The starting design is a nanobody modelled against a DUF3088 family protein from Gammaproteobacteria, where it rests mainly on a long loop. All structures and binding effects described here are computed and would need testing by experiment.

Target sequence: MPKPQLFLLTPGYGESENQFCPDCALVEGFFVYQPALKAMVDFHYIAFTRPRAPLVQLLGEALQNSPALVFPEGIYPEGVPVADSGRAYLNDGRAICTWLGNQAKGLIPS

Starting nanobody: QVQLVESGGGLVQAGGSLRLSCAASGFTVSSRRIGWYRQAPGKQRELVAAILSDGSLKYADFVEGRFTISRGNAKNTVYLQMNSLSVEDTAVYYCATFRRITRGTRKLYWGQGTQVTVSS

Residues are numbered sequentially along each chain, without an antibody numbering scheme. In the nanobody framework, Tyr37 and Trp110 lie against target Tyr76, while Arg45 and Leu47 form backbone hydrogen bonds with target Tyr76 and Gly74. Arg45 also makes a salt bridge with target Glu78, and nanobody Gln44 meets target Ile75, Pro77 and Gln103.

The nanobody's third binding loop, CDR3, supplies the remaining contacts. Its Gly104 and Arg106 pair with the backbone of target Asp84 and Val82, and its Arg100 and Arg106 form salt bridges with that aspartate. Each trial makes replacements in the running best nanobody, initially this one.

## Trial 1: Arg33Tyr and Arg106Trp

Arg33Tyr changes a CDR1 residue with no steady target contact, and Arg106Trp changes one bonded to target Val82 and Asp84. Predicted binding is much weaker. No reliable pose emerges, and although losing the salt bridge may matter, the two effects cannot be separated.

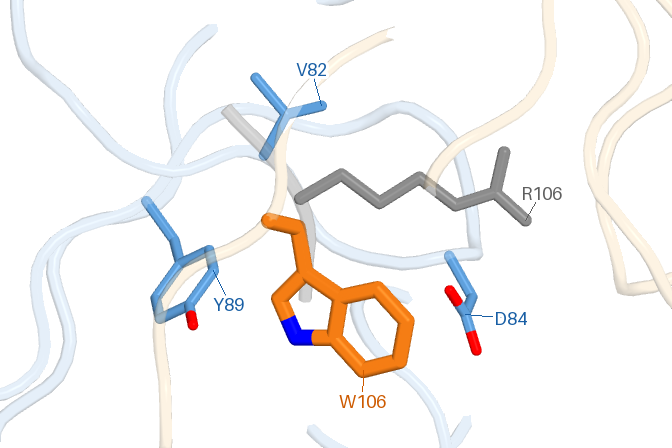
Arg106Trp near target Val82, Asp84 and Tyr89, with the old side chain gray, the new one orange and target residues blue. In every panel, a dashed line is a polar contact in that particular model; some don't hold up in repeat predictions, and the text doesn't count them.

## Trial 2: Arg106Trp and Leu108Phe

Arg106Trp is now paired with Leu108Phe, at a leucine that touches target Tyr76. Predicted affinity decreases. The pose is uncertain; two larger rings may crowd the interface, but neither is tested alone.

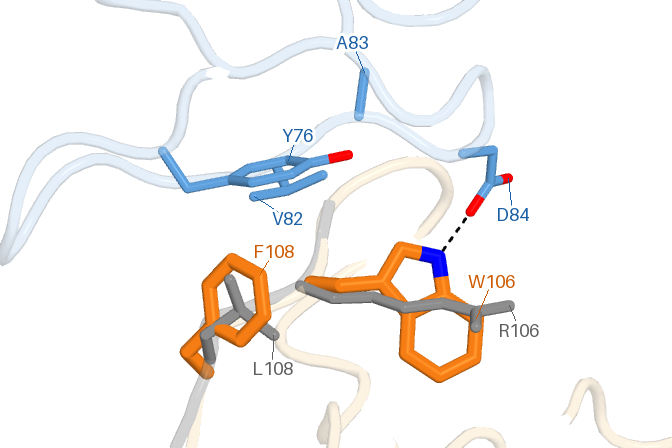
Arg106Trp and Leu108Phe near target Tyr76, Val82 and Asp84.

## Trial 3: Phe98Trp

Phe98Trp enlarges a ring that rests on target Val82. The variant is predicted to bind better and becomes the running best. Trp98 keeps that contact and reaches target Gly86. The broader packing probably outweighs the loss of a hydrogen bond from nanobody Thr105 to the backbone of target Val82.

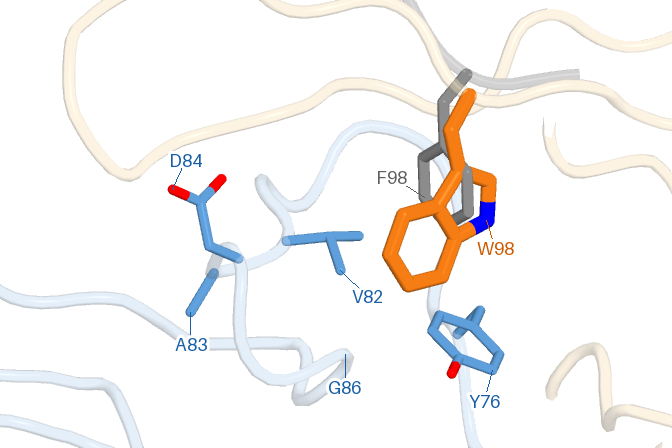
Phe98Trp near target Tyr76, Val82 and Gly86.

## Trial 4: Thr105Met and Arg106Lys

Thr105Met replaces a hydrogen-bond partner of target Tyr89, and Arg106Lys replaces a salt-bridge partner of target Asp84. Predicted affinity is far lower. The nanobody cannot be placed with confidence. Methionine lacks threonine's hydroxyl and lysine presents its charge differently from arginine, so either could contribute.

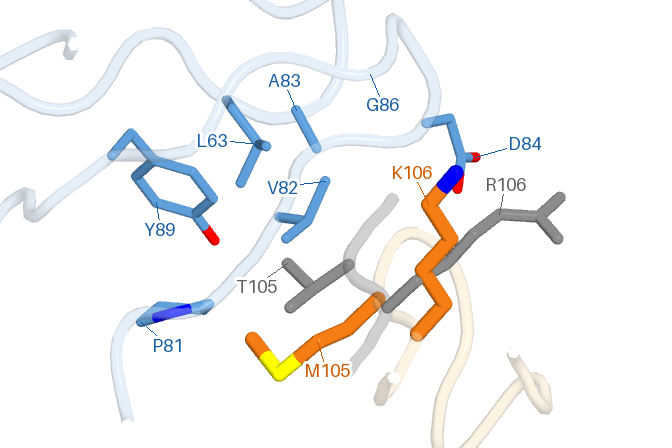
Thr105Met and Arg106Lys, laid onto the earlier design's pose, near target Val82, Asp84 and Tyr89.

## Trial 5: Leu108Thr

Leu108Thr changes a side chain now lying against both Tyr76 and Val82 of the target. Predicted affinity decreases sharply. There is no dependable pose, but threonine is probably too short and polar to fill this hydrophobic space.

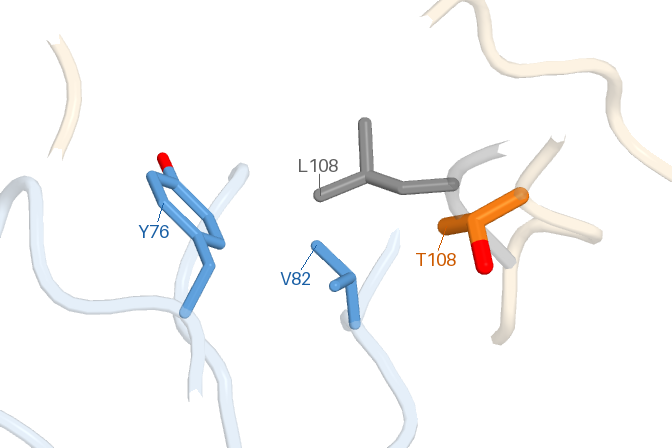
Leu108Thr near target Tyr76 and Val82.

## Trial 6: Arg103Tyr

Arg103Tyr puts a ring where arginine touches target Ala62. Predicted binding is weaker. Tyrosine touches the same alanine, so the contacts do not explain the difference.

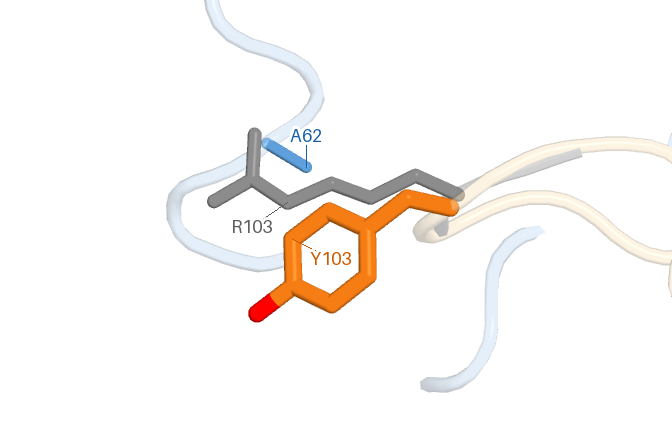
Arg103Tyr beside target Ala62.

## Trial 7: Arg106Tyr

Arg106Tyr replaces the arginine that pairs with the backbone of target Val82 and the charge of target Asp84. Predicted affinity increases, and the replacement joins Trp98 in the running best. Tyr106 keeps the backbone bond and lies against the aspartate. Its flat ring may fit well enough to repay the lost salt bridge, since charge pairs near water often contribute little net energy.

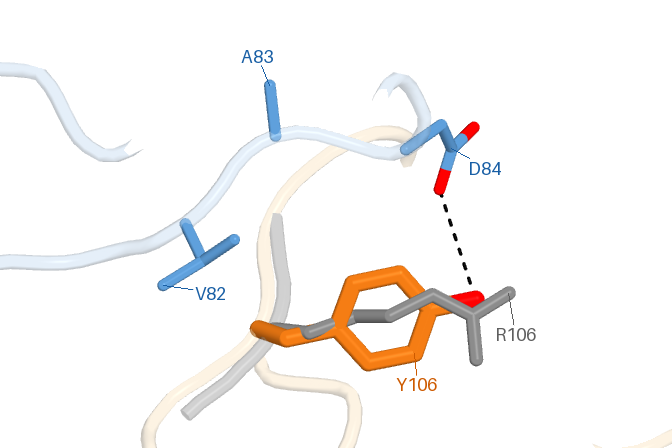
Arg106Tyr near target Val82, Ala83 and Asp84.

## Trial 8: Ser53Pro and Leu108Pro

Ser53Pro alters a CDR2 residue with no lasting target contact, while Leu108Pro alters the leucine on target Tyr76 and Val82. The variant is predicted to bind much worse. Its pose is unresolved. Proline restricts the backbone and removes an amide hydrogen, so either replacement could distort its loop.

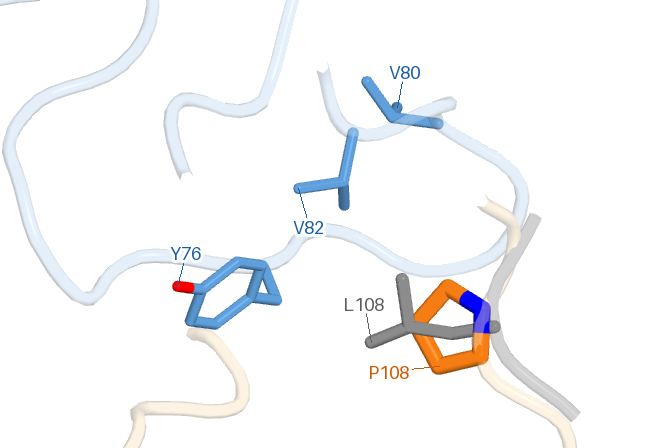
Leu108Pro near target Tyr76, Val80 and Val82.

## Trial 9: Arg103Lys and Leu108Pro

Leu108Pro now accompanies Arg103Lys, at the contact with target Ala62. Predicted binding is far weaker. With two replacements and no trustworthy pose, this trial alone cannot locate the cause.

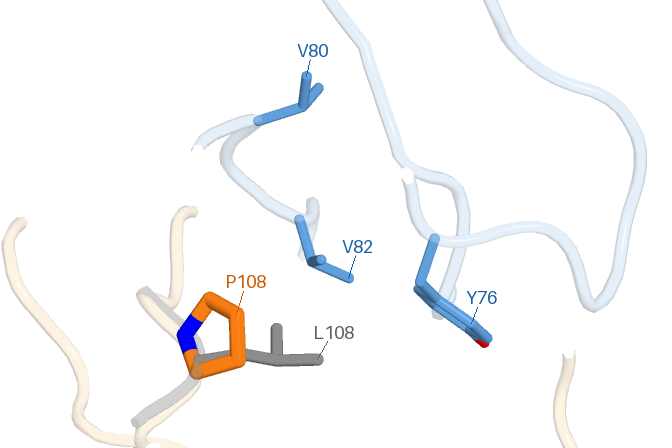
Leu108Pro beside target Tyr76, Val80 and Val82.

## Trial 10: Arg103Lys

Arg103Lys alone exchanges one positive side chain for another at target Ala62. Predicted affinity is essentially unchanged, and the running best keeps arginine. Lysine only grazes the alanine, suggesting that close packing here matters little. This points to Leu108Pro as the main liability in trial 9.

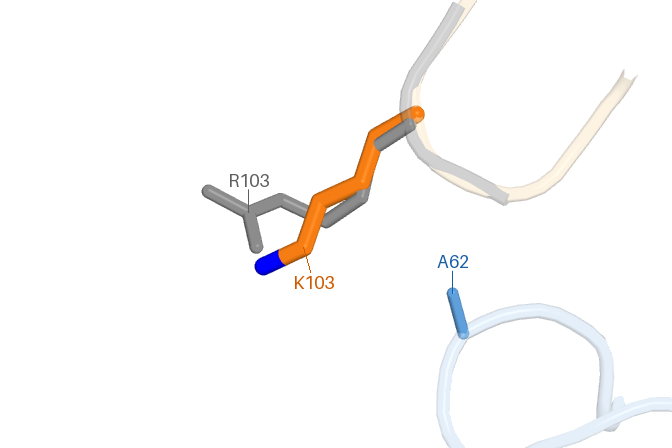
Arg103Lys beside target Ala62.

## Trial 11: Thr102Gly and Lys107Gln

Thr102Gly and Lys107Gln change two CDR3 residues that make no steady contact with the target. Predicted binding is stronger, and both are carried forward. Neither new residue engages the target, but their neighbors gain contacts. Nanobody Thr105 touches target Leu63 and regains its bond to the backbone of target Val82, which nanobody Tyr106 now also lies against. The loop may settle more closely, though neither replacement can be credited alone.

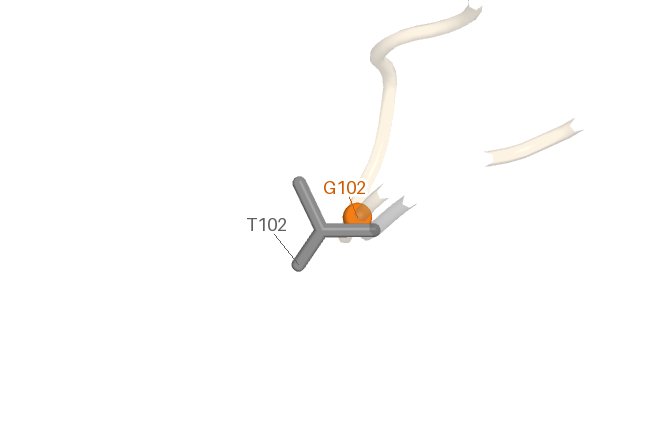
Thr102Gly, with no target residue close enough to draw.

## Trial 12: Thr105Phe

Thr105Phe replaces a residue that touches target Leu63 and Tyr89 and hydrogen-bonds to target Tyr89 and Val82. Predicted affinity is much lower. Phenylalanine keeps the packing but makes neither bond, and nanobody Tyr106 loses contacts too. The site seems to suit a small side chain bearing a hydroxyl.

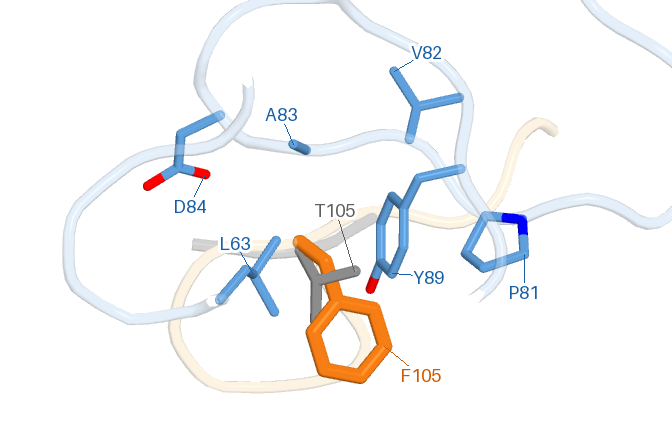
Thr105Phe near target Leu63, Val82 and Tyr89.

## Trial 13: Tyr106Arg

Tyr106Arg restores the starting residue where tyrosine now covers target Val82, Ala83 and Asp84 and hydrogen-bonds to the aspartate. Predicted affinity decreases. The salt bridge returns and the backbone bond remains, but the ring's packing is gone, and nanobody Trp98 loses touch with target Tyr76. As in trial 7, tyrosine's fit appears more valuable than arginine's charge.

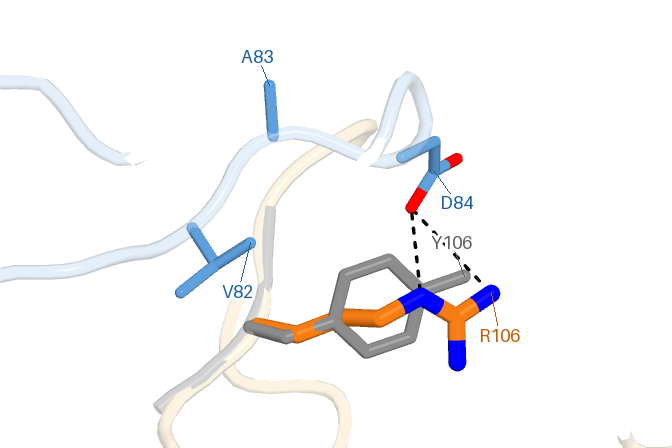
Tyr106Arg near target Val82, Ala83 and Asp84.

## Trial 14: Tyr106Ile

Tyr106Ile substitutes a branched hydrocarbon for the ring lying along target Val82 to Asp84. Predicted binding is much weaker. Isoleucine keeps the packing partners and backbone bond but lacks the hydrogen bond to the aspartate. In the framework, Arg45 loses target Glu78 and Leu47 loses target Tyr76. Tyrosine's shape and hydroxyl may therefore help seat the whole nanobody.

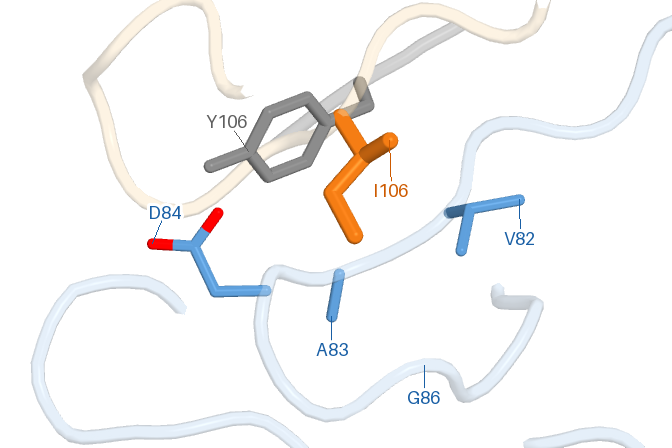
Tyr106Ile near target Val82, Ala83, Asp84 and Gly86.

## Trial 15: Trp98Leu and Leu108Pro

Trp98Leu and Leu108Pro change two residues resting on target Tyr76 and Val82, the tryptophan also reaching target Gly86. The variant is predicted to bind far worse. Leu98 makes no steady contact, Pro108 keeps only the valine, and nanobody Arg45 and Tyr106 lose some packing. Together, the smaller side chains probably leave the hydrophobic patch poorly covered.

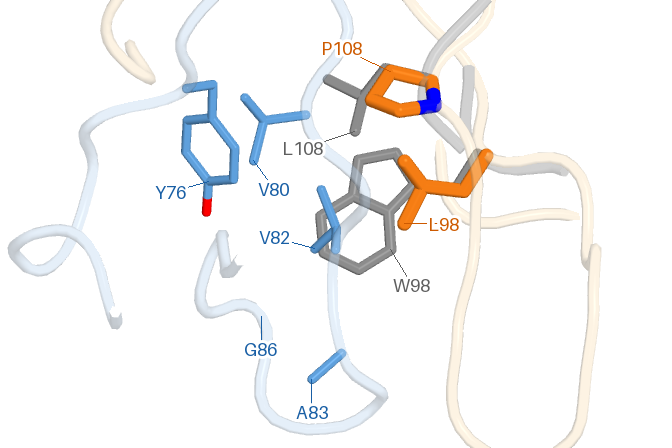
Trp98Leu and Leu108Pro near target Tyr76, Val82 and Gly86.

## Trial 16: Trp98Ile

Trp98Ile changes only the residue spanning target Tyr76, Val82 and Gly86. Predicted affinity decreases greatly. No convincing pose is found, but hydrophobicity alone seems insufficient, as isoleucine lacks the reach and flat face of tryptophan.

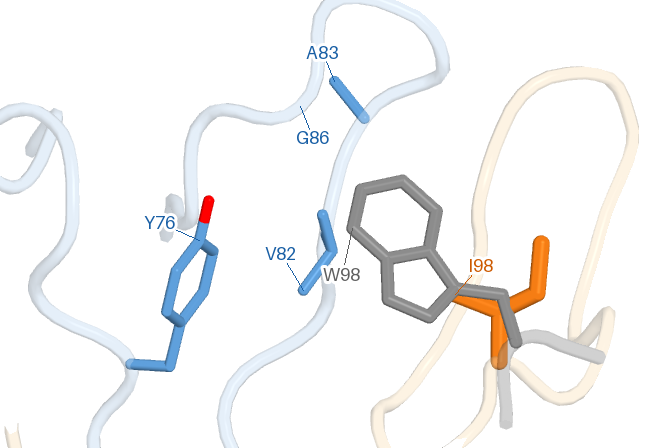
Trp98Ile near target Tyr76, Val82 and Gly86.

## Trial 17: Thr105Pro

Thr105Pro replaces the threonine hydrogen-bonded to target Val82 and Tyr89. Predicted affinity is lower. Proline touches target Pro81 and Tyr89 but makes neither bond. Nanobody Gly104 loses its backbone bond to target Asp84, and packing nearby is reduced. These losses apparently outweigh the gains, a salt bridge from nanobody Arg100 to that aspartate and a contact between nanobody Gln44 and target Trp99.

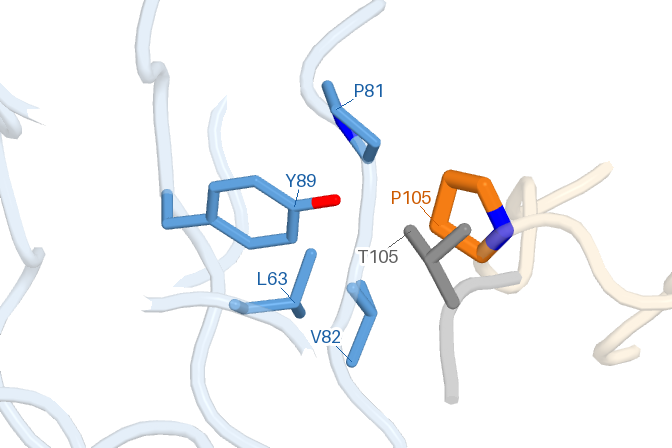
Thr105Pro near target Leu63, Pro81, Val82 and Tyr89.

## Trial 18: Trp98Phe and Tyr106Arg

Trp98Phe and Tyr106Arg return two residues that rest on target Val82 and its neighbors to their starting identities. Predicted binding is far weaker. Phe98 touches only the valine, and nanobody Thr105 loses its bond to that residue's backbone, although nanobody Arg100 and Arg106 regain salt bridges to target Asp84. The drop exceeds that for Tyr106Arg alone, supporting a separate contribution from tryptophan.

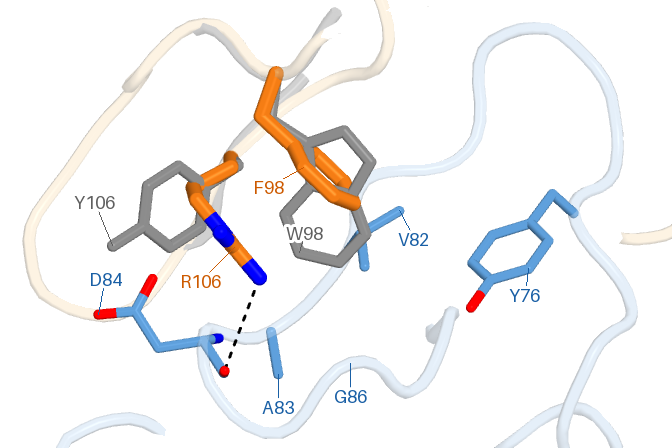
Trp98Phe and Tyr106Arg near target Tyr76, Val82, Asp84 and Gly86.

## Trial 19: Arg33His and Arg103Phe

Arg33His changes a residue that now brushes target Tyr76 and Gly86, and Arg103Phe changes the contact with target Ala62. The variant is predicted to bind much worse. His33 has no steady contact, Phe103 still meets the alanine, and nanobody Thr105 loses target Leu63. These small shifts hardly explain so large an effect, which could come from either replacement.

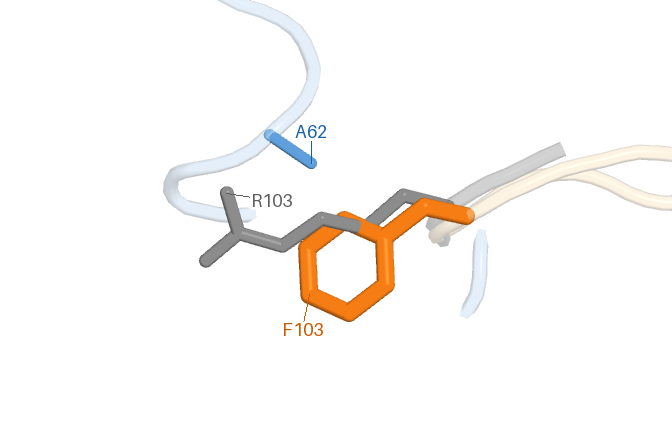
Arg103Phe beside target Ala62.

## What the predictions favor

The overall best is the design from trial 11, carrying Phe98Trp, Thr102Gly, Arg106Tyr and Lys107Gln. Its predicted affinity is far higher than that of the starting design, and its interface is modelled with confidence.

Final nanobody: QVQLVESGGGLVQAGGSLRLSCAASGFTVSSRRIGWYRQAPGKQRELVAAILSDGSLKYADFVEGRFTISRGNAKNTVYLQMNSLSVEDTAVYYCATWRRIGRGTYQLYWGQGTQVTVSS

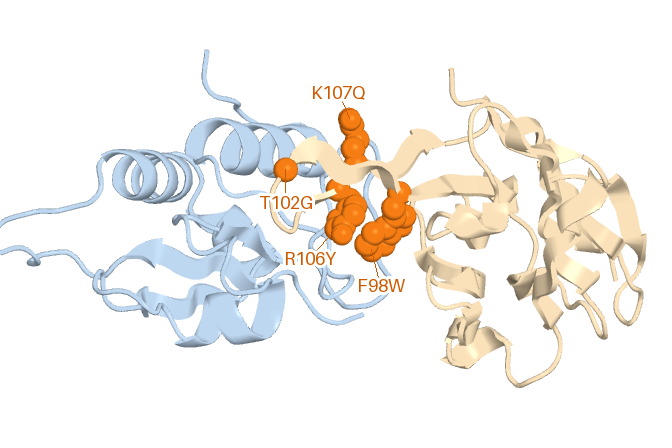
The final complex, with the target pale blue, the nanobody pale orange and side chains that differ from the start as orange spheres.

The predictions favor a binder that covers target Tyr76 and Val82 while pairing with the backbone of their loop. Framework residues Tyr37, Gln44, Arg45, Leu47 and Trp110 hold one end, though none was varied. In CDR3, the preferred side chains are a broad aromatic tryptophan at 98, a small hydrogen-bonding threonine at 105, a tyrosine offering both ring and hydroxyl at 106, and a hydrophobic leucine at 108. Position 103 accepts either arginine or lysine, and Gly102 and Gln107 are favored as a pair despite making no steady contact themselves.

The same predictions argue against smaller aliphatic residues at nanobody position 98, threonine or proline at 108, aromatic rings at 103, and removal of the hydroxyl at 105 or 106. At target Asp84, they prefer a well-fitted tyrosine to an opposite charge.